# Mutations in a minibinder against a Kribbella protein

The target is the Immunity protein 35 domain-containing protein from Kribbella, or possibly one domain of it.

Target sequence: MSVTEARTVLAAWLAQHSVAPDTWTPEALQGWHTSHAEEWIVFTSPGNANRLFLVADSNVFSFAPSELSLAKAVRAAREEGQR

Starting binder sequence: PVDFLVRRISEEELLRFIREFFRAKGLPGEGGTLNAEEMDIVYEGFKEFARKYVDRLAAKYGITLNPSERGQVIDNVLVILIAILLGLTKYRSN

Every structure, gain, loss and tie described here is computed rather than measured.

1. Binder S93 sits in a loop and hydrogen-bonds to target E38 through its backbone and side chain. How does S93Q alter recognition of the target? Predicted recognition is essentially unchanged, so the starting design remains the current lead. Q93 keeps the backbone bond, while its longer side chain bonds to target R78 instead, probably an even exchange.

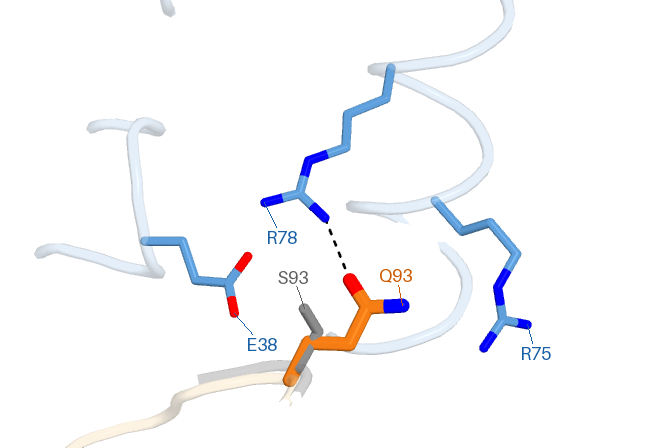
S93Q is shown with target E38 and R78, the old side chain in gray, the new one in orange and target residues in blue. Each close-up shows one of several predicted models, with close polar atoms joined by dashes; the text goes by what most predictions agree on, which may be fewer bonds.

2. M39, in binder helix 3, rests against target L70 and A71. Is M39V predicted to improve on the current lead? No, the two are roughly equal. The shorter valine reaches only A71. Elsewhere, binder D40 gains a salt bridge to target K72 and helix 4 gains packing but loses a hydrogen bond, changes that may balance out.

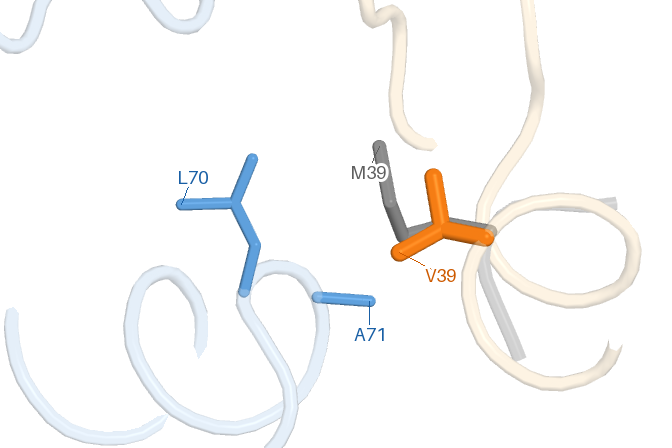
M39V is shown beside target L70 and A71.

3. Binder M39 touches target L70 and A71, and binder S93 bonds to target E38. Does combining M39I with S93R weaken or strengthen the grip? It weakens the predicted grip, and no reliable bound arrangement emerges. Arginine might be repelled by nearby target R78, but the effects of these mutations cannot be separated.

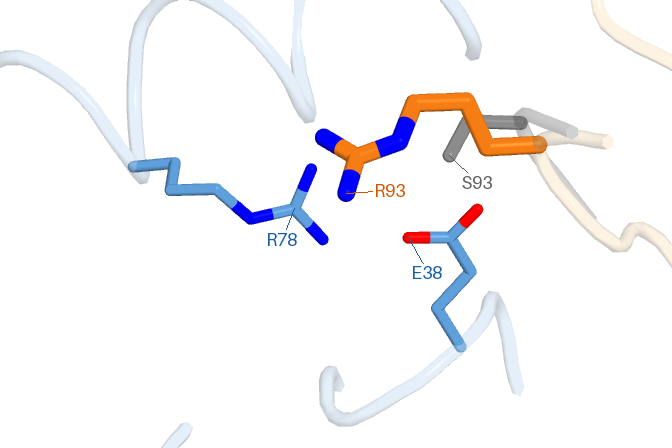
S93R is shown near target E38 and R78.

4. Y43, in binder helix 3, lies against target P65, L68 and S69 and hydrogen-bonds to the P65 backbone. What does Y43H do to recognition? Predicted recognition improves greatly, and this variant becomes the current lead. Histidine makes the same contacts, so these alone do not explain the gain. Its smaller ring may let the helices settle more comfortably: binder D40 gains a salt bridge to target K72, while binder D75 and V79 now meet target P65 and R51, respectively.

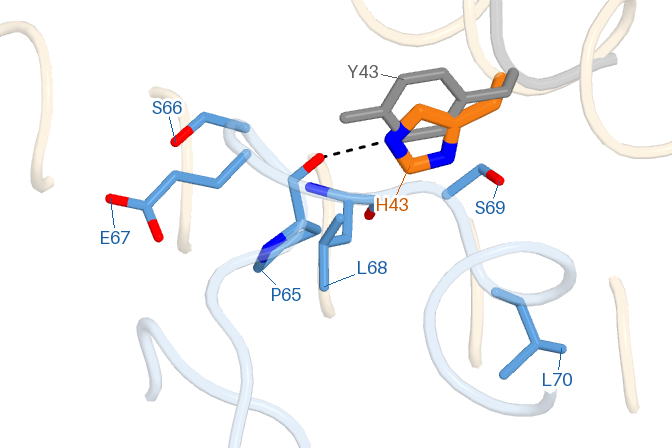
Y43H is shown along the target stretch from P65 to L70.

5. Binder D40, in helix 3, bonds to target S69 and pairs with K72, while binder A83, in helix 4, touches target H33. Is D40E with A83R expected to be an improvement? Yes, and both mutations join Y43H in the current lead. E40 keeps the hydrogen bond and salt bridge, and its longer chain also lies against K72. R83 adds a hydrogen bond to its packing with H33. Extra reach plausibly helps at either site, though the credit belongs to the pair.

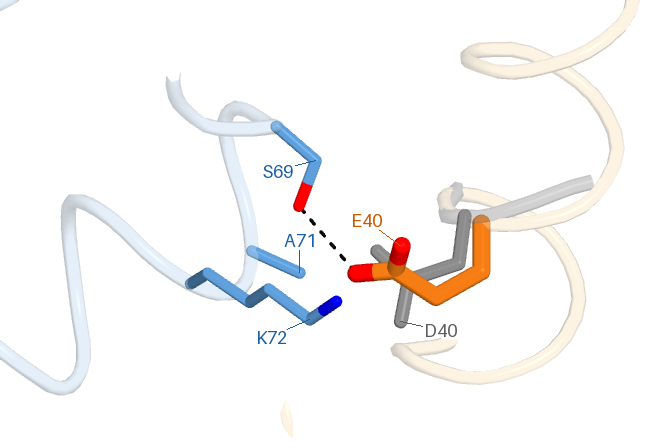
D40E is shown with target S69, A71 and K72.

6. K47, in binder helix 3, only grazes target S66. Does K47R loosen or tighten the binder's hold? Neither, as the predicted hold is about the same, and the current lead stays. Arginine keeps the positive charge and likewise just brushes S66, which suggests that neither side chain contributes much here.

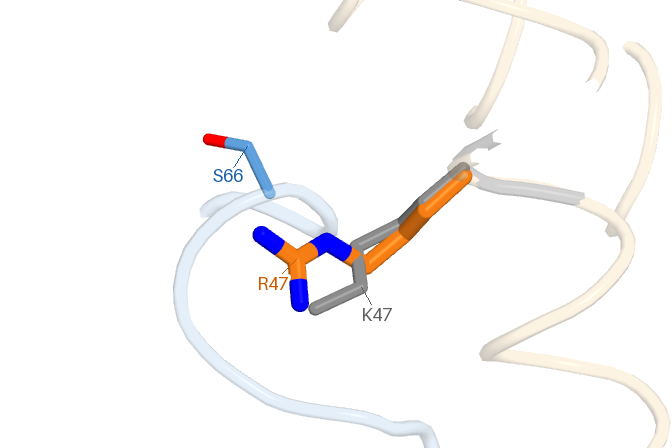
K47R is shown near target S66.

7. D75, in binder helix 4, contacts target N50 and P65 and hydrogen-bonds to the backbone and side chain of target S66. How does D75E affect recognition? Computed recognition is much the same, so D75 stays. Glutamate preserves the S66 bonds and packs against N50 and S66. Binder I82 gains target P65, while binder V79 loses target L52. The retained carboxylate probably matters more than the chain's length.

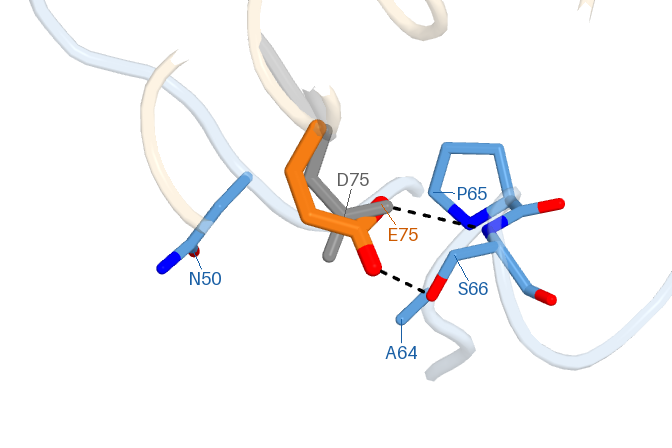
D75E is shown with target N50, A64, P65 and S66.

8. Binder H43 sits against target P65 and S69 and bonds to the P65 backbone. Is H43W predicted to surpass the current lead? No, it is a step backward. Tryptophan keeps those contacts and adds packing and a backbone hydrogen bond with target L68. However, binder V79 loses target L52, and binder R83 and S93 lose their bonds to target H33 and R78, respectively. The bulky ring may gain local contacts by pushing the rest of the interface out of place.

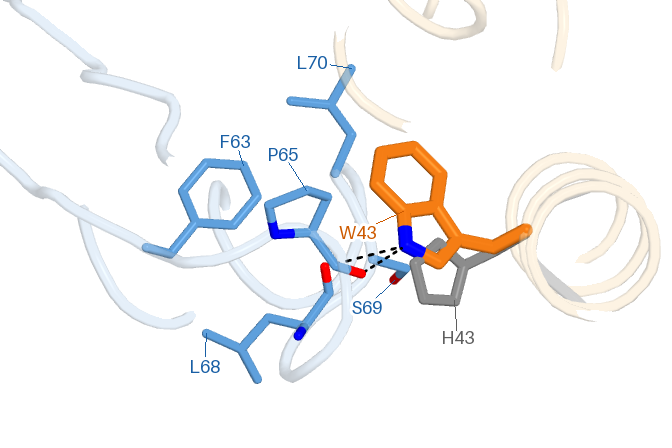
H43W is shown among target F63, P65, L68, S69 and L70.

9. Binder M39 leans on target L70 and A71, whereas binder loop residue T64 has no lasting contact with the target. Do M39A and T64E together weaken or strengthen the grip? The modelled grip hardly changes, and neither mutation is kept. A39 only skims A71, E64 finds no stable partner, and binder E40 loses its salt bridge to target K72. Both the methionine packing and that bridge seem dispensable in this variant.

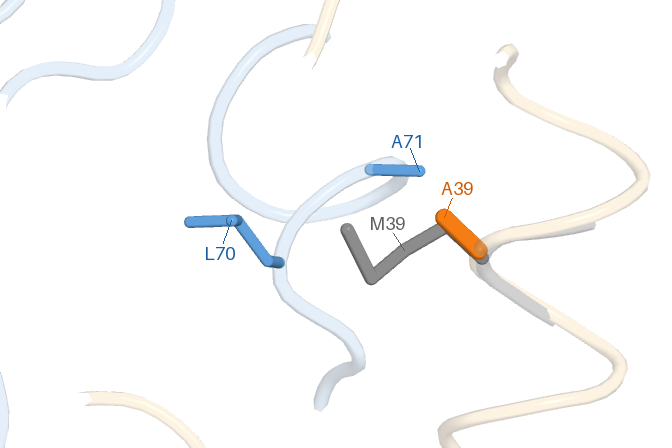
M39A is shown beside target L70 and A71.

10. Binder E40 hydrogen-bonds to target S69 and forms a salt bridge with target K72 while lying against it. How does E40K change recognition? Predicted recognition worsens sharply, and the mutation is dropped. The binder cannot be placed on the target with confidence, so its new contacts are unknown. A likely cause is the reversal of charge, which would put a positive lysine beside K72.

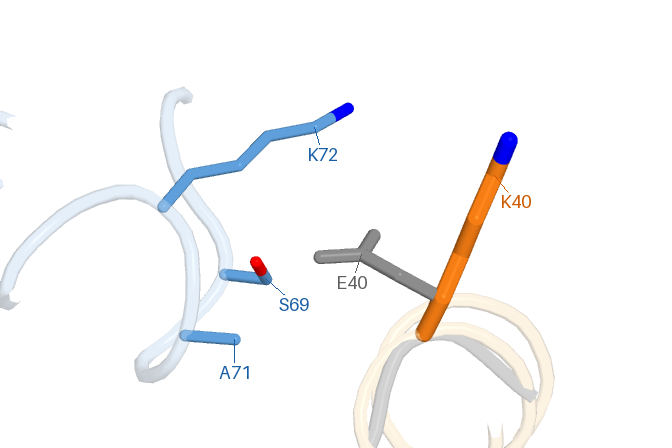
E40K is shown with target S69, A71 and K72, with the variant overlaid on the earlier design's pose.

11. Binder H43 bonds to the target P65 backbone and touches P65 and S69, while binder loop residue Y91 meets target A71 and V74. Is H43F with Y91L a predicted improvement? No, it roughly matches the current lead, which stays. The F43 ring cannot make the hydrogen bond but lies along target S66 to S69, and L91 contacts target L70 and A71. Binder K47 now presses on S66, while binder V79 loses target L52 and binder R83 loses its bond to target H33. New packing may offset these losses, although either mutation could be masking the other.

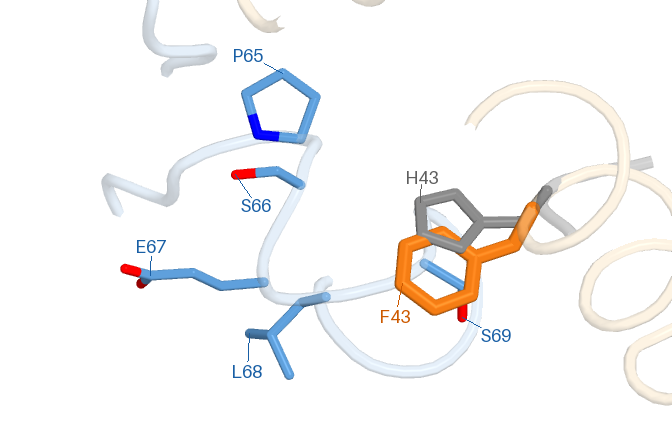
H43F is shown along target P65 to S69.

12. Binder E40 engages target S69 and K72, and L78, in binder helix 4, rests on target P65 and S66. Does E40R with L78M strengthen or weaken the hold? It greatly weakens the predicted hold, and the pair is set aside. There is no dependable model of this complex. The resemblance to E40K suggests repulsion from K72 again, but L78M may also contribute.

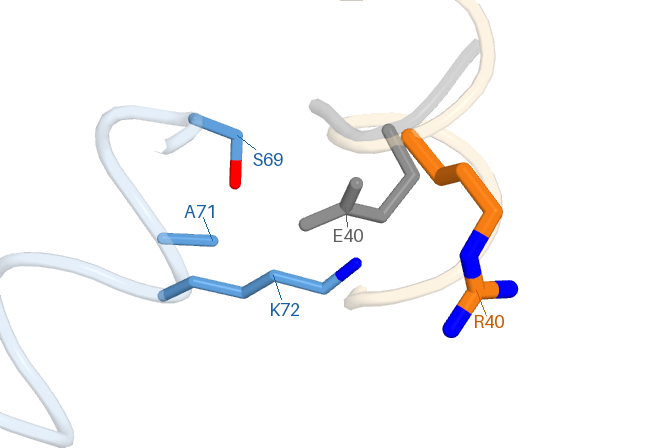
E40R is shown with target S69, A71 and K72, with the variant superimposed on the earlier design's pose.

13. Binder D75 bonds to target S66 and touches target N50 and P65. What happens to recognition with D75Y? It is predicted to become far worse, so D75 is retained. Tyrosine lies against N50 and S66, but the hydrogen bonds to S66 disappear. Since glutamate keeps those bonds and is tolerated, the likely problem is the loss of the carboxylate, perhaps compounded by the ring's bulk.

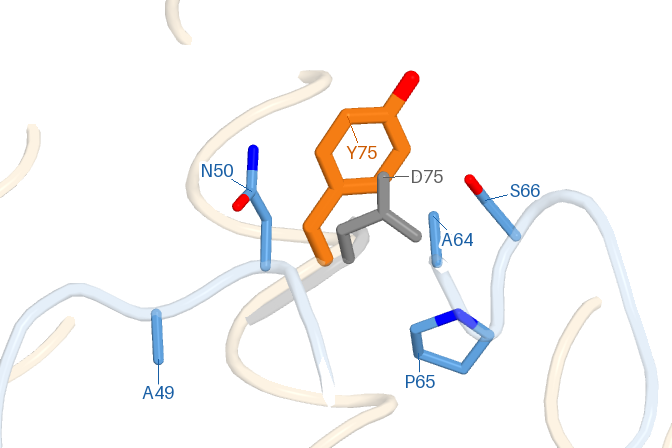
D75Y is shown among target A49, N50, A64, P65 and S66.

14. Binder M39 contacts target L70 and A71, and binder R83 both touches and hydrogen-bonds to target H33. Is M39A with R83L expected to beat the current lead? No, it falls behind. A39 merely brushes A71, and L83 gives up H33 for a faint contact with target T44, although binder I82 gains target P65. Because M39A is tolerated alongside T64E, R83L is the likelier cause, with leucine lacking arginine's reach and polar tip.

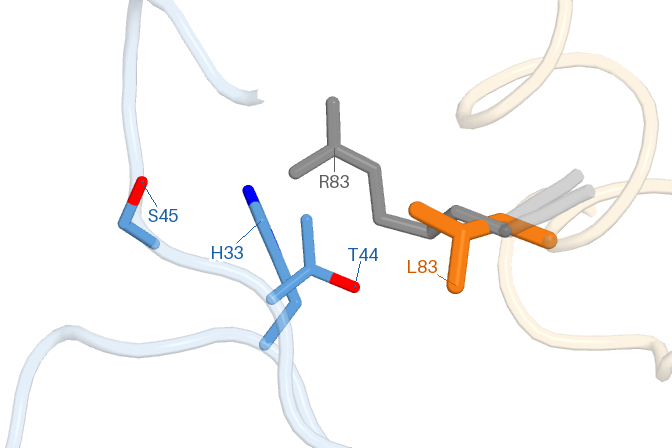
R83L is shown with target H33, T44 and S45.

15. Binder L78 fits against target P65 and S66. Does L78I tighten or loosen the grip? It loosens the computed grip, and leucine stays. Isoleucine touches the same residues, but binder H43 loses its bond to the P65 backbone and binder D75 no longer meets P65. Isoleucine branches closer to the main chain, which may disturb how the binder seats on this target loop.

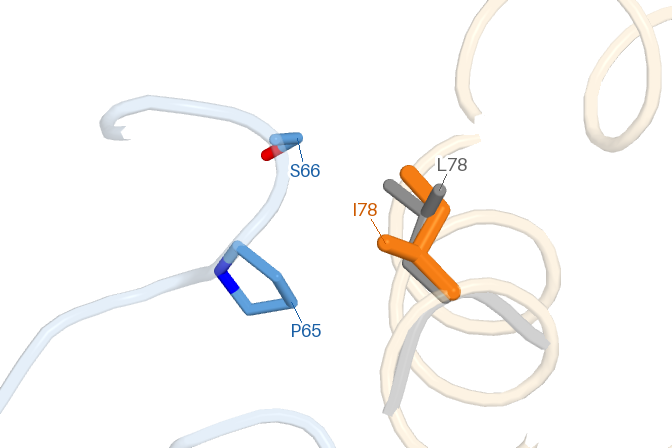
L78I is shown beside target P65 and S66.

16. N76, in binder helix 4, touches target A49 and hydrogen-bonds to its backbone. How does N76L alter recognition? Modelled recognition deteriorates greatly, and the current lead stands. Leucine contacts target N48 and A49 but cannot supply the bond. Binder V79 loses A49, and binder D75 gains a bond to target N50 while losing its P65 contact and its bond to the S66 backbone. The asparagine amide probably both satisfies the target backbone and positions its neighbours in the helix.

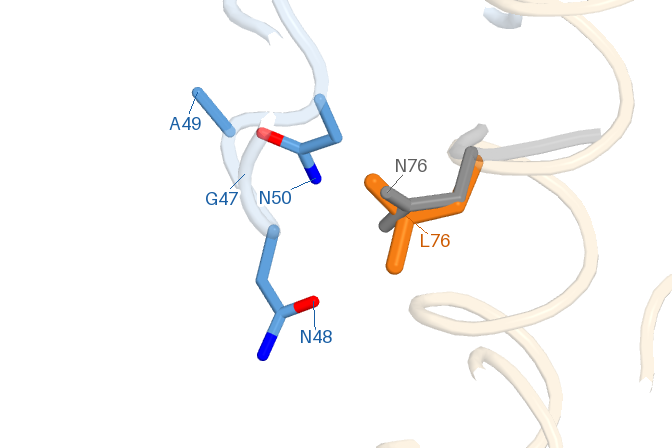
N76L is shown along target G47 to N50.

17. Binder loop residue T33 makes no persistent target contact, while binder D75 engages target N50, P65 and S66. Is T33V with D75E predicted to be an improvement? No, it is about level with the current lead and is not adopted. V33 also lacks a steady partner, and E75 keeps the S66 bonds with the same shifts in packing as D75E alone. T33V therefore appears to make little difference.

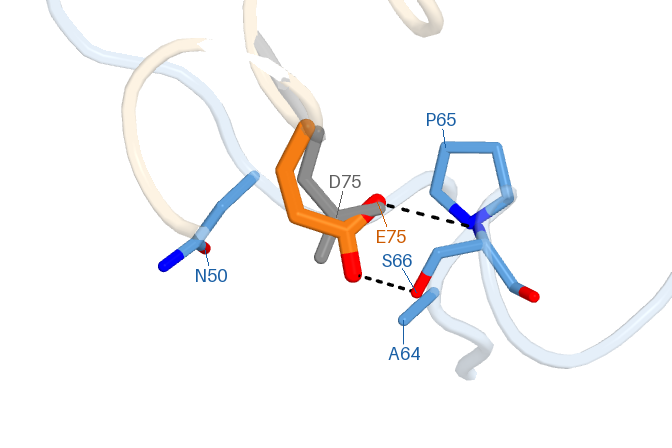
D75E is shown beside target N50, A64, P65 and S66.

The best design overall carries D40E, Y43H and A83R. It is predicted to bind far better than the starting design, and its interface is modelled with confidence.

Final binder sequence: PVDFLVRRISEEELLRFIREFFRAKGLPGEGGTLNAEEMEIVHEGFKEFARKYVDRLAAKYGITLNPSERGQVIDNVLVILIRILLGLTKYRSN

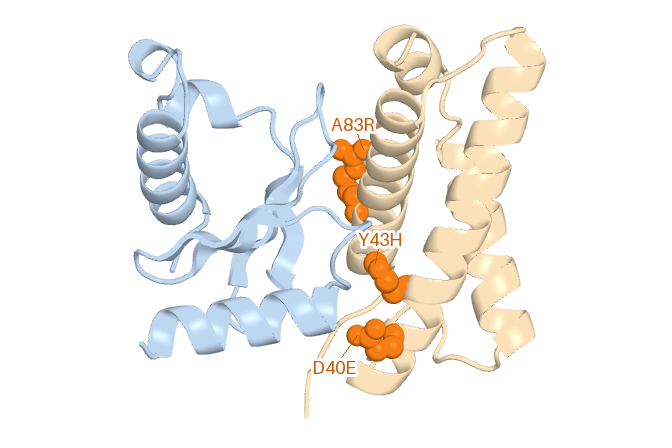
The whole final complex is shown with the target in pale blue, the binder in pale orange and the side chains changed by D40E, Y43H and A83R as orange spheres.

The predictions favor a binder whose helices 3 and 4 fit closely against the target loops around A49 and P65. In binder helix 3, they favor a compact ring at position 43, where histidine gives the largest gain, and an acidic side chain at 40, facing target S69 and K72. In binder helix 4, they favor a carboxylate at 75 for target S66, asparagine at 76 for the target A49 backbone, leucine at 78 and probably arginine at 83 for target H33. Binder V79, I82 and L86 add hydrophobic packing, although no alternatives are tested there. Binder positions 33, 39, 47, 64, 91 and 93 each accept at least one substitution, sometimes as part of a pair.

The predictions most strongly disfavor a positive charge at binder position 40 and the replacement of the hydrogen-bonding groups at 75 or 76 with largely hydrophobic side chains. They also argue against an oversized ring at 43, branching near the backbone at 78 and, less certainly, a shorter nonpolar side chain at 83.